Nanobody design against a DUF2087 domain-containing protein

The target sequence is: MNADQLCGLLAEPSRLRVYAAVVLGAATPEQVAAGTGLDAAVVTKALQRLMKGDLVSATAADGLRADEQAFKDAVRSGRPEREPLSADPERDAVLRSFIRDGRLTHFPTVPAKYRTVLEYLAESFEPDVGYPEAEVNRMLNSWHDDHAALRRGLVDHGLLTRDEGVYRRAS

The starting nanobody, numbered sequentially rather than by an antibody scheme, is: EVQLVESGGGLVQPGGSLRLSCAASGGTGSYYLTGWFRQAPGKEREFVAAILLIFGLTAYADSVKGRFTISADNSKNTAYLQMNSLKPEDTAVYYCAKKSFGSLADWGQGTLVTVSS

A model of the two together, with the target as the first chain:
């Protein structure tokens, strides 16, 4: 099963809820229903779909079990063809030129491209949340070692605001 | 053993907002699935929200859909639950759970949210 098939199987919210319950330890349909709050018929239907997709298996001895290998296989098979970083093809092309595996590979030298990357990084900050500078630094360090340059760039471009040491995402 | 730590709970008036955070103690582990659950006094633990990080897929309990937003940053091992338009019915202990490949799920000890006048 490839990444697109796996995503399609779990894009239906009731199937995602059921899968999460099994991953988190539910071993019976009754435990899944209790953990999800879904009706028994919905749980049964979701489990049947997940079993057909080989994401869930069941035995008399062990009950329900989640197959995590499908996720490992989907990530591995998807490495050469990265998932889009944006629904806009032009924006996605820019982002993919500078971002790989959740990290910035190098800084854009073209100002419009740099702004596009900074806008994308700003999306990792929650609206209406105040972040102390140390948190901003830790979050940006996951993108690139030069987190101070990224932080300055975000503020200079009006994507983050700073007030008395607290950073907020500009709406 | 890794312990998840929930924070951001507290007392809030109806219609108010809270933001819950869930961080892994020790800062390790690559999580692919995060869930939020809640348990009100005398009731069974119920599902609130889940996010599947590799696809950005989310699911919500019907009772919180449109009011709560789950997000997570697996590279930072932190998950968030933004709770808006809170109602007295949302009063509960909120638990987060995270799953990495090949390990048992990690659970937090819970954070109390009280919605009362």
């Amino acid at each position: 099963m490839n990444a697109d098939q796996l995503c399609g199987l779990l894009a239906e919210p009731s199937r995602l809820r059921v899968y999460a319950a099994v991953v988190l330890g539910a071993a019976t349909p009754e435990q899944v229903a209790a953990g999800t709050g879904l009706d028994a018929a919905v749980v049964t239907k979701a489990l049947q779909r997940l079993m057909k997709g080989d994401l869930v298996s069941a035995t008399a001895a062990d009950g329900l079990r989640a197959d995590e290998q499908a996720f490992k296989d989907a990530v591995r098979s998807g490495r050469p063809e990265r998932e889009p970083l944006s629904a806009d093809p032009e924006r996605d092309a820019v982002l993919r030129s500078f971002i790989r595996d959740g990290r910035l590979t190098h800084f854009p030298t073209v100002p419009a491209k740099y702004r596009t990357v900074l806008e994308y990084l700003a999306e990792s900050f929650e609206p209406d949340v105040g972040y102390p500078e140390a948190e901003v630094n830790r979050m940006l360090n996951s993108w690139h070692d030069d987190h101070a340059a990224l932080r300055r760039g975000l503020v200079d471009h009006g994507l983050l605001t700073r007030d008395e040491g607290v950073y907020r995402r500009a709406s | 053993e890794v312990q998840l730590v929930e924070s951001g709970g507290g007392l809030v008036q109806p219609g108010g907002s809270l933001r819950l955070s869930c961080a892994a103690s020790g800062g390790t582990g690559s999580y692919y699935l995060t869930g939020w659950f809640r348990q009100a006094p005398g009731k069974e633990r119920e599902f609130v929200a889940a996010i599947l990080l590799i696809f950005g897929l989310t699911a919500y309990a019907d009772s919180v859909k449109g009011r709560f937003t789950i997000s997570a940053d697996n590279s930072k091992n932190t998950a968030y639950l933004q709770m808006n338009s809170l109602k007295p019915e949302d009063t509960a202990v909120y638990y987060c759970a995270k799953k990495s490949f090949g390990s048992l799920a990690d659970w937090g000890q819970g954070t109390l949210v009280t919605v009362s006048s």

All structures and binding effects here are computed predictions, not laboratory measurements.

1. What happens with L to I at binder position 52 and F to A at position 55? The pair is predicted to be strongly deleterious, so the starting design remains the incumbent. In CDR2, F55 covers the target's A3, L6 and C7, whereas A55 reaches only C7. I52 keeps target L16 and F71 but trades L10 for Y19. The binder shifts, its framework picking up distant contacts. Losing the ring may be the cost, but neither mutation is tested alone.

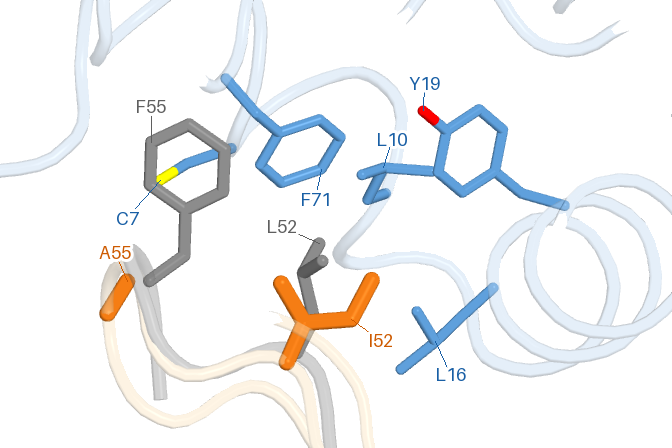
L to I at 52 and F to A at 55 near target C7, L10, L16 and F71, with old side chains gray, new ones orange and target residues blue. Throughout, dashed lines are the polar contacts of just the one model drawn; a bond that most other predictions lack is treated as absent in the text.

2. How does the binder take L to W at position 57 with G to Y at position 102? The modelled interaction gets much weaker, and no reliable pose emerges. In the incumbent, L57 lies against target C7, L10 and A11, while the backbone of G102 in CDR3 hydrogen-bonds to target E68. Either site may lack room for an aromatic ring.

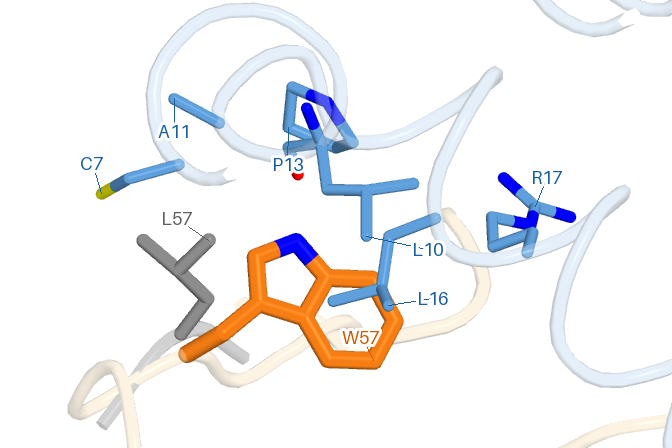
L to W at 57 beside target C7, L10 and A11.

3. What about L to P at position 52 and F to R at position 101? This mutant is predicted to destabilize the complex severely and cannot be placed with confidence. Both original residues touch target F71. Proline may distort CDR2, and arginine could bring an unwelcome charge near target K72, another neighbor of F101.

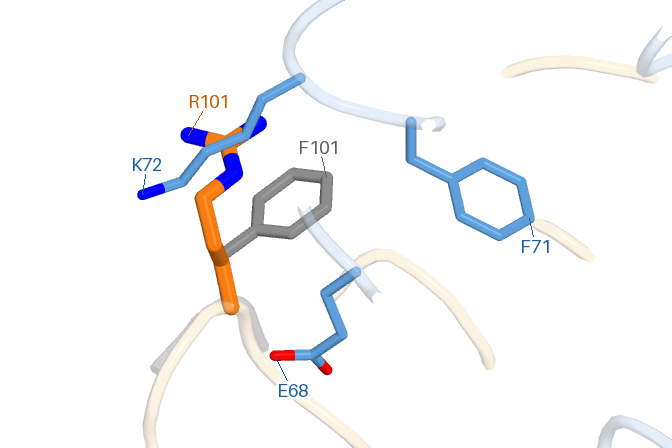
F to R at 101 beside target E68, F71 and K72.

4. What follows from A to Y at position 59 and K to V at position 99? The predicted effect is highly deleterious, leaving the binding mode uncertain. The small A59 nestles among target P13, L16 and R17, where tyrosine may not fit. K99 touches target V23 and forms a salt bridge with E68, which valine cannot make.

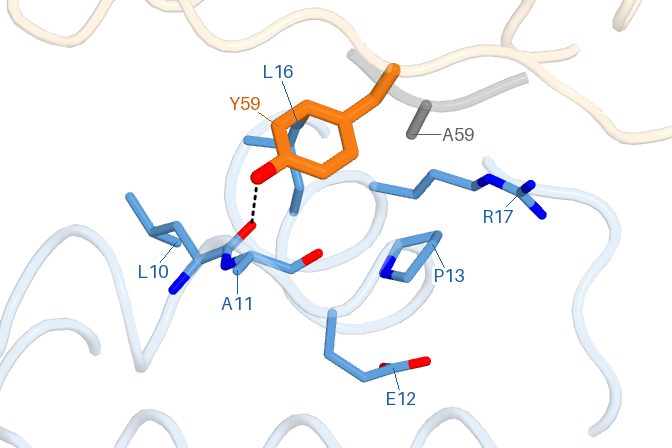
A to Y at 59 among target P13, L16 and R17.

5. How does F to V at position 101 fare? It is predicted to be beneficial, and this mutant becomes the incumbent. Valine meets the same target residues as phenylalanine: E68, F71 and K72. The pose shifts, and binder A105 loses contact with target L24. A compact hydrophobic side chain may seat CDR3 more comfortably, though the contacts alone do not explain the gain.

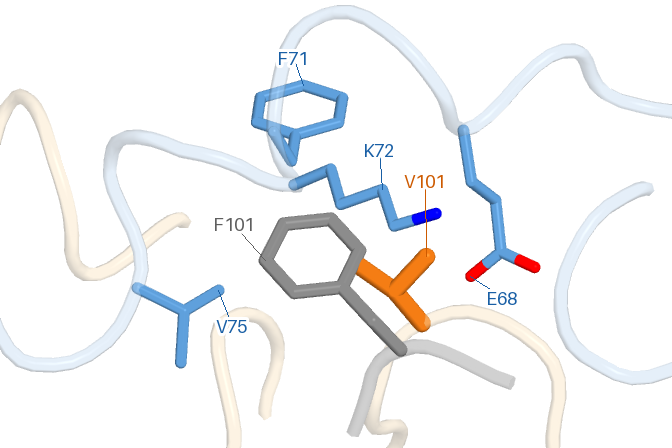
F to V at 101 beside target E68, F71 and K72.

6. What comes of G to Q at position 29 with Y to N at position 32? The modelled interaction weakens sharply. Position 29 makes no lasting target contact in either form. Y32, in CDR1, hydrogen-bonds to target E68 and rests against E68 and F71, while N32 only grazes F71. The binder moves and A105 regains target L24, but that apparently cannot make up for the tyrosine.

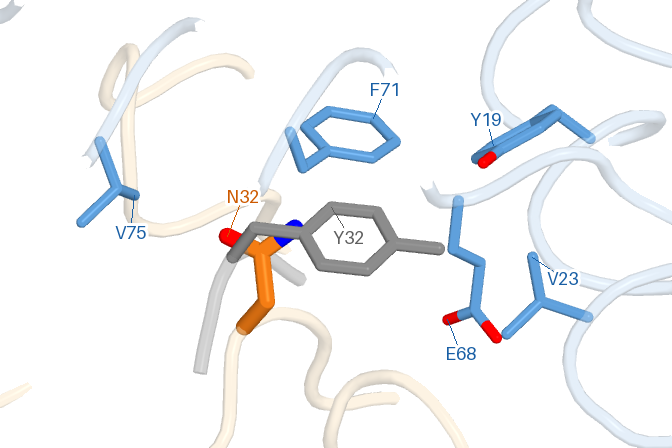
Y to N at 32 near target E68 and F71.

7. What is the effect of S to D at position 30 and A to Y at position 97? Together they are predicted to stabilize the complex, and both are carried forward. S30 brushes target V75, whereas D30 has no consistent partner in this model. Y97 touches target L24, as alanine does, and its ring may cover the leucine better. Binder D62 loses a salt bridge to target R17. Neither mutation can be credited separately.

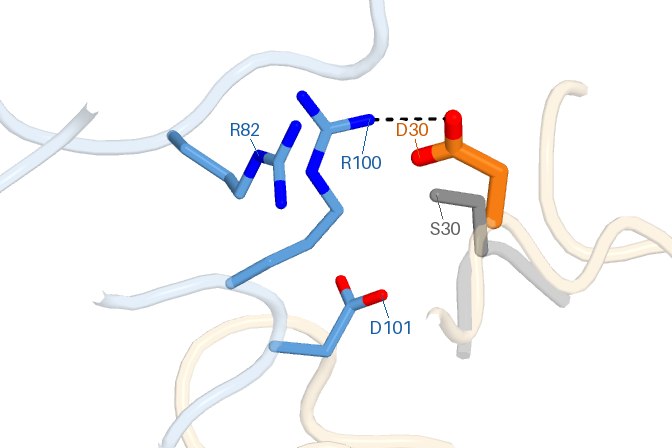
S to D at 30 with target R82, R100 and D101.

8. Where do T to S at position 34 and L to I at position 52 lead? The modelled interaction gets stronger, giving a new incumbent. Position 34 has no stable target contact before or after, and I52 retains the leucine's partners, target L10, L16 and F71. The contacts leave the gain unexplained. Isoleucine evidently can work here, which points toward the loss of F55 as the problem in the first mutant.

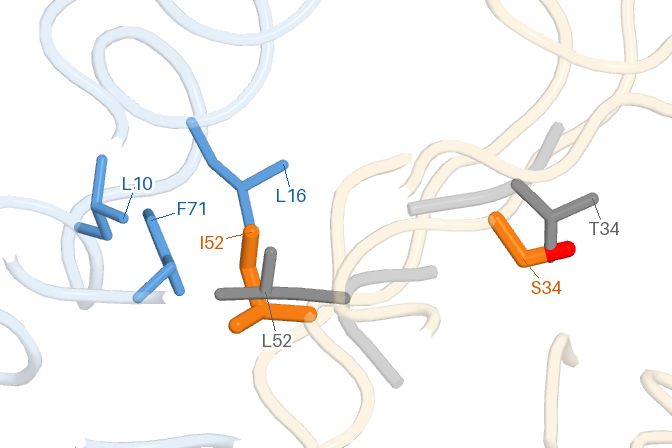
T to S at 34 and L to I at 52, with target L10, L16 and F71.

9. What happens with Y to M at position 97 and K to L at position 99? A large destabilization is predicted, with no dependable pose. Methionine replaces the ring against target L24. Leucine might preserve the lysine's contact with target V23 but cannot pair with E68. As in the fourth mutant, the lost salt bridge is a plausible cause, though not an isolated one.

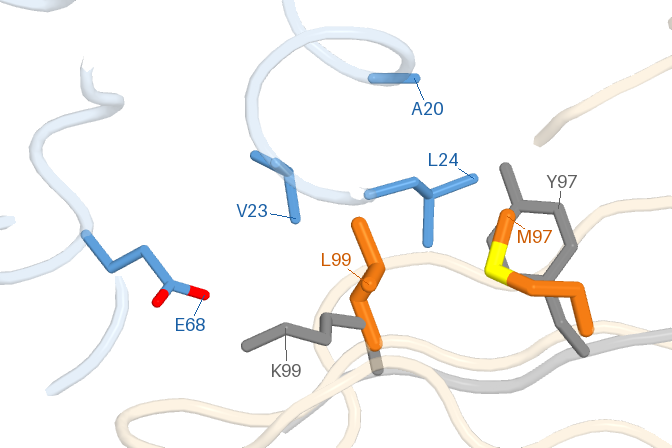
Y to M at 97 and K to L at 99 near target V23, L24 and E68.

10. How do L to R at position 57 and S to H at position 100 fare? They are predicted to be very deleterious, and the binder finds no convincing placement. S100 only skims target E68, so suspicion falls more on position 57. Its target neighbors C7, L10 and A11 offer arginine no countercharge, and, like tryptophan, it may be too large.

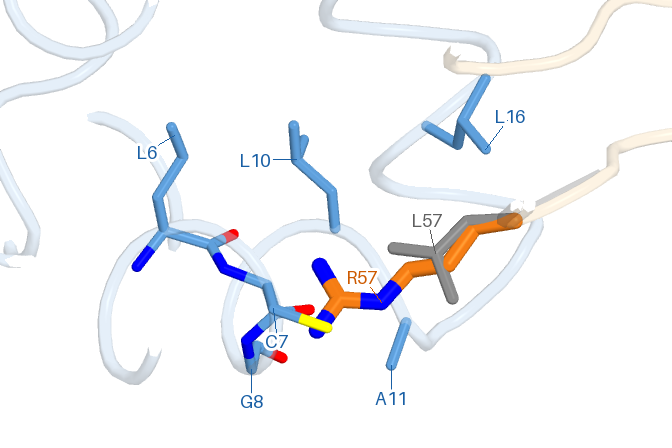
L to R at 57 beside target C7, L10 and A11.

11. What about Y to K at position 32 with K to V at position 99? The modelled interaction becomes far weaker, and the pose is unresolved. The mutations remove both side chains that make polar bonds to target E68. Lysine at 32 could in principle pair with that glutamate, but it seems no substitute for the original arrangement.

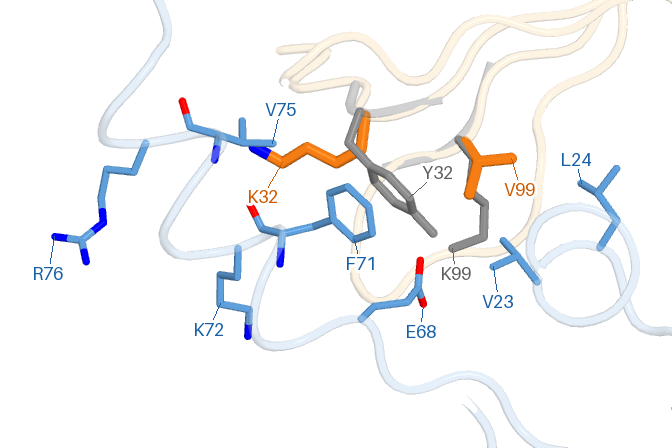
Y to K at 32 and K to V at 99 near target V23, E68 and F71.

12. What does Y to D at position 97 do? It is predicted to destabilize the complex greatly, leaving no trustworthy pose. Y97 lies against target L24, and both alanine and tyrosine are accommodated here. Burying a carboxylate beside leucine, with no charged partner, is the likely penalty.

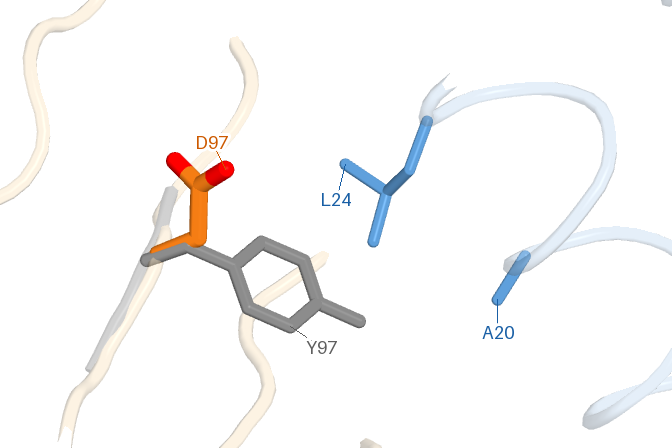
Y to D at 97 near target A20 and L24.

13. How does the complex respond to F to S at position 55? The mutation is predicted to be strongly deleterious, and the binder's position becomes uncertain. A small polar serine probably cannot cover target A3, L6 and C7 as the ring does. This single mutation supports the suspicion raised by alanine at the same position.

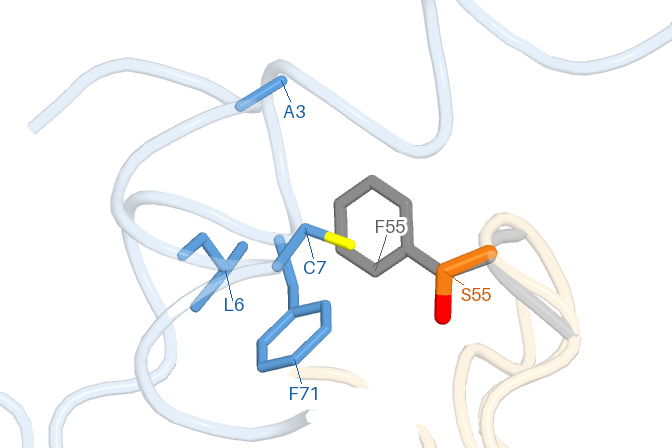
F to S at 55 beside target A3, L6 and C7.

14. What follows from A to G at position 50 and I to E at position 52? The modelled interaction is much weaker, without a credible pose. A50 only lightly contacts target L16, though glycine could loosen the binder's fold. The likelier difficulty is placing glutamate's charge among target L10, L16 and F71.

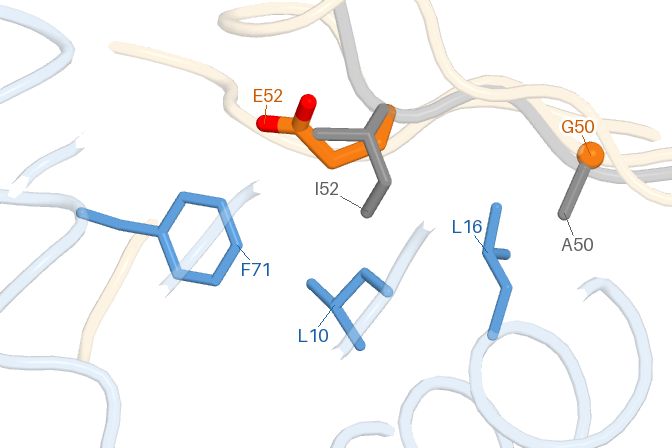
A to G at 50 and I to E at 52 near target L10, L16 and F71.

15. What comes of Y to T at position 32 and I to V at position 52? The pair is predicted to be severely deleterious, and no pose can be trusted. Threonine is probably too short to reproduce the tyrosine's contacts with target E68 and F71. Valine stays hydrophobic but may underfill the space beside target L10 and L16. Their shares cannot be separated.

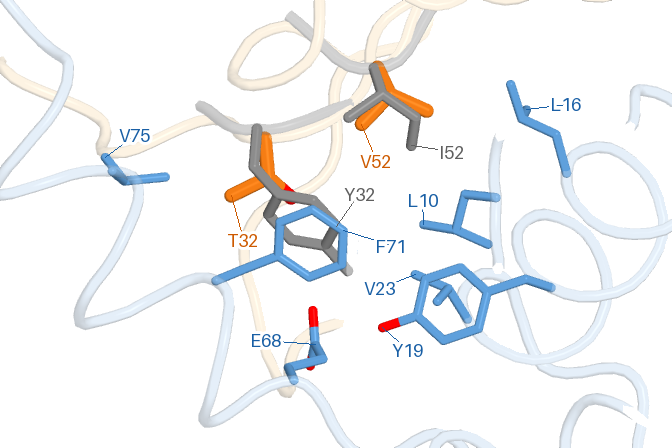
Y to T at 32 and I to V at 52 near target L10, L16, E68 and F71.

The best design is the eighth mutant, which carries D30, S34, I52, Y97 and V101 and is predicted to bind far better than the start. Its sequence is: EVQLVESGGGLVQPGGSLRLSCAASGGTGDYYLSGWFRQAPGKEREFVAAIILIFGLTAYADSVKGRFTISADNSKNTAYLQMNSLKPEDTAVYYCYKKSVGSLADWGQGTLVTVSS

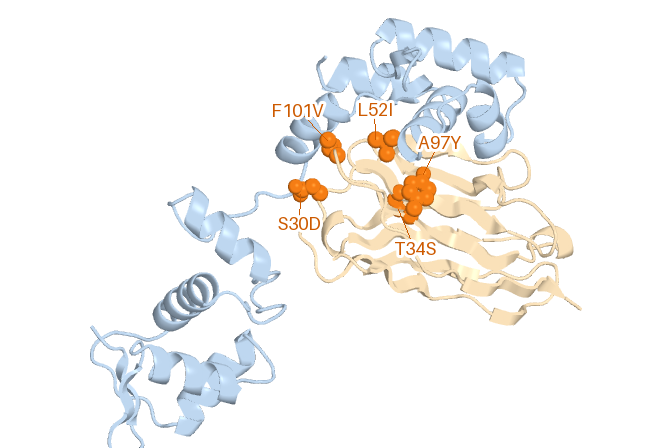
The final complex, with the target pale blue, the binder pale orange and the changed side chains as orange spheres.

The predictions favor hydrophobic coverage of the target's helices. In CDR2, that means phenylalanine at 55 over target A3, L6 and C7, isoleucine or leucine at 52 against L10, L16 and F71, leucine at 57, and a small alanine at 59. In CDR3, valine is preferred to phenylalanine at 101, and Y97 joins framework F37 and W107 around target L24.

The main polar anchor appears to be target E68, held by binder Y32, K99 and the G102 backbone. In the final model, binder D30 also forms a salt bridge with target R79, though its contribution is not isolated.

The predictions disfavor shrinking F55 or putting aspartate at 97. With less certainty, because those mutations come in pairs, they also argue against replacing Y32 or K99, adding charge at 52, 57 or 101, putting proline at 52, and adding bulk at 57, 59 or 102.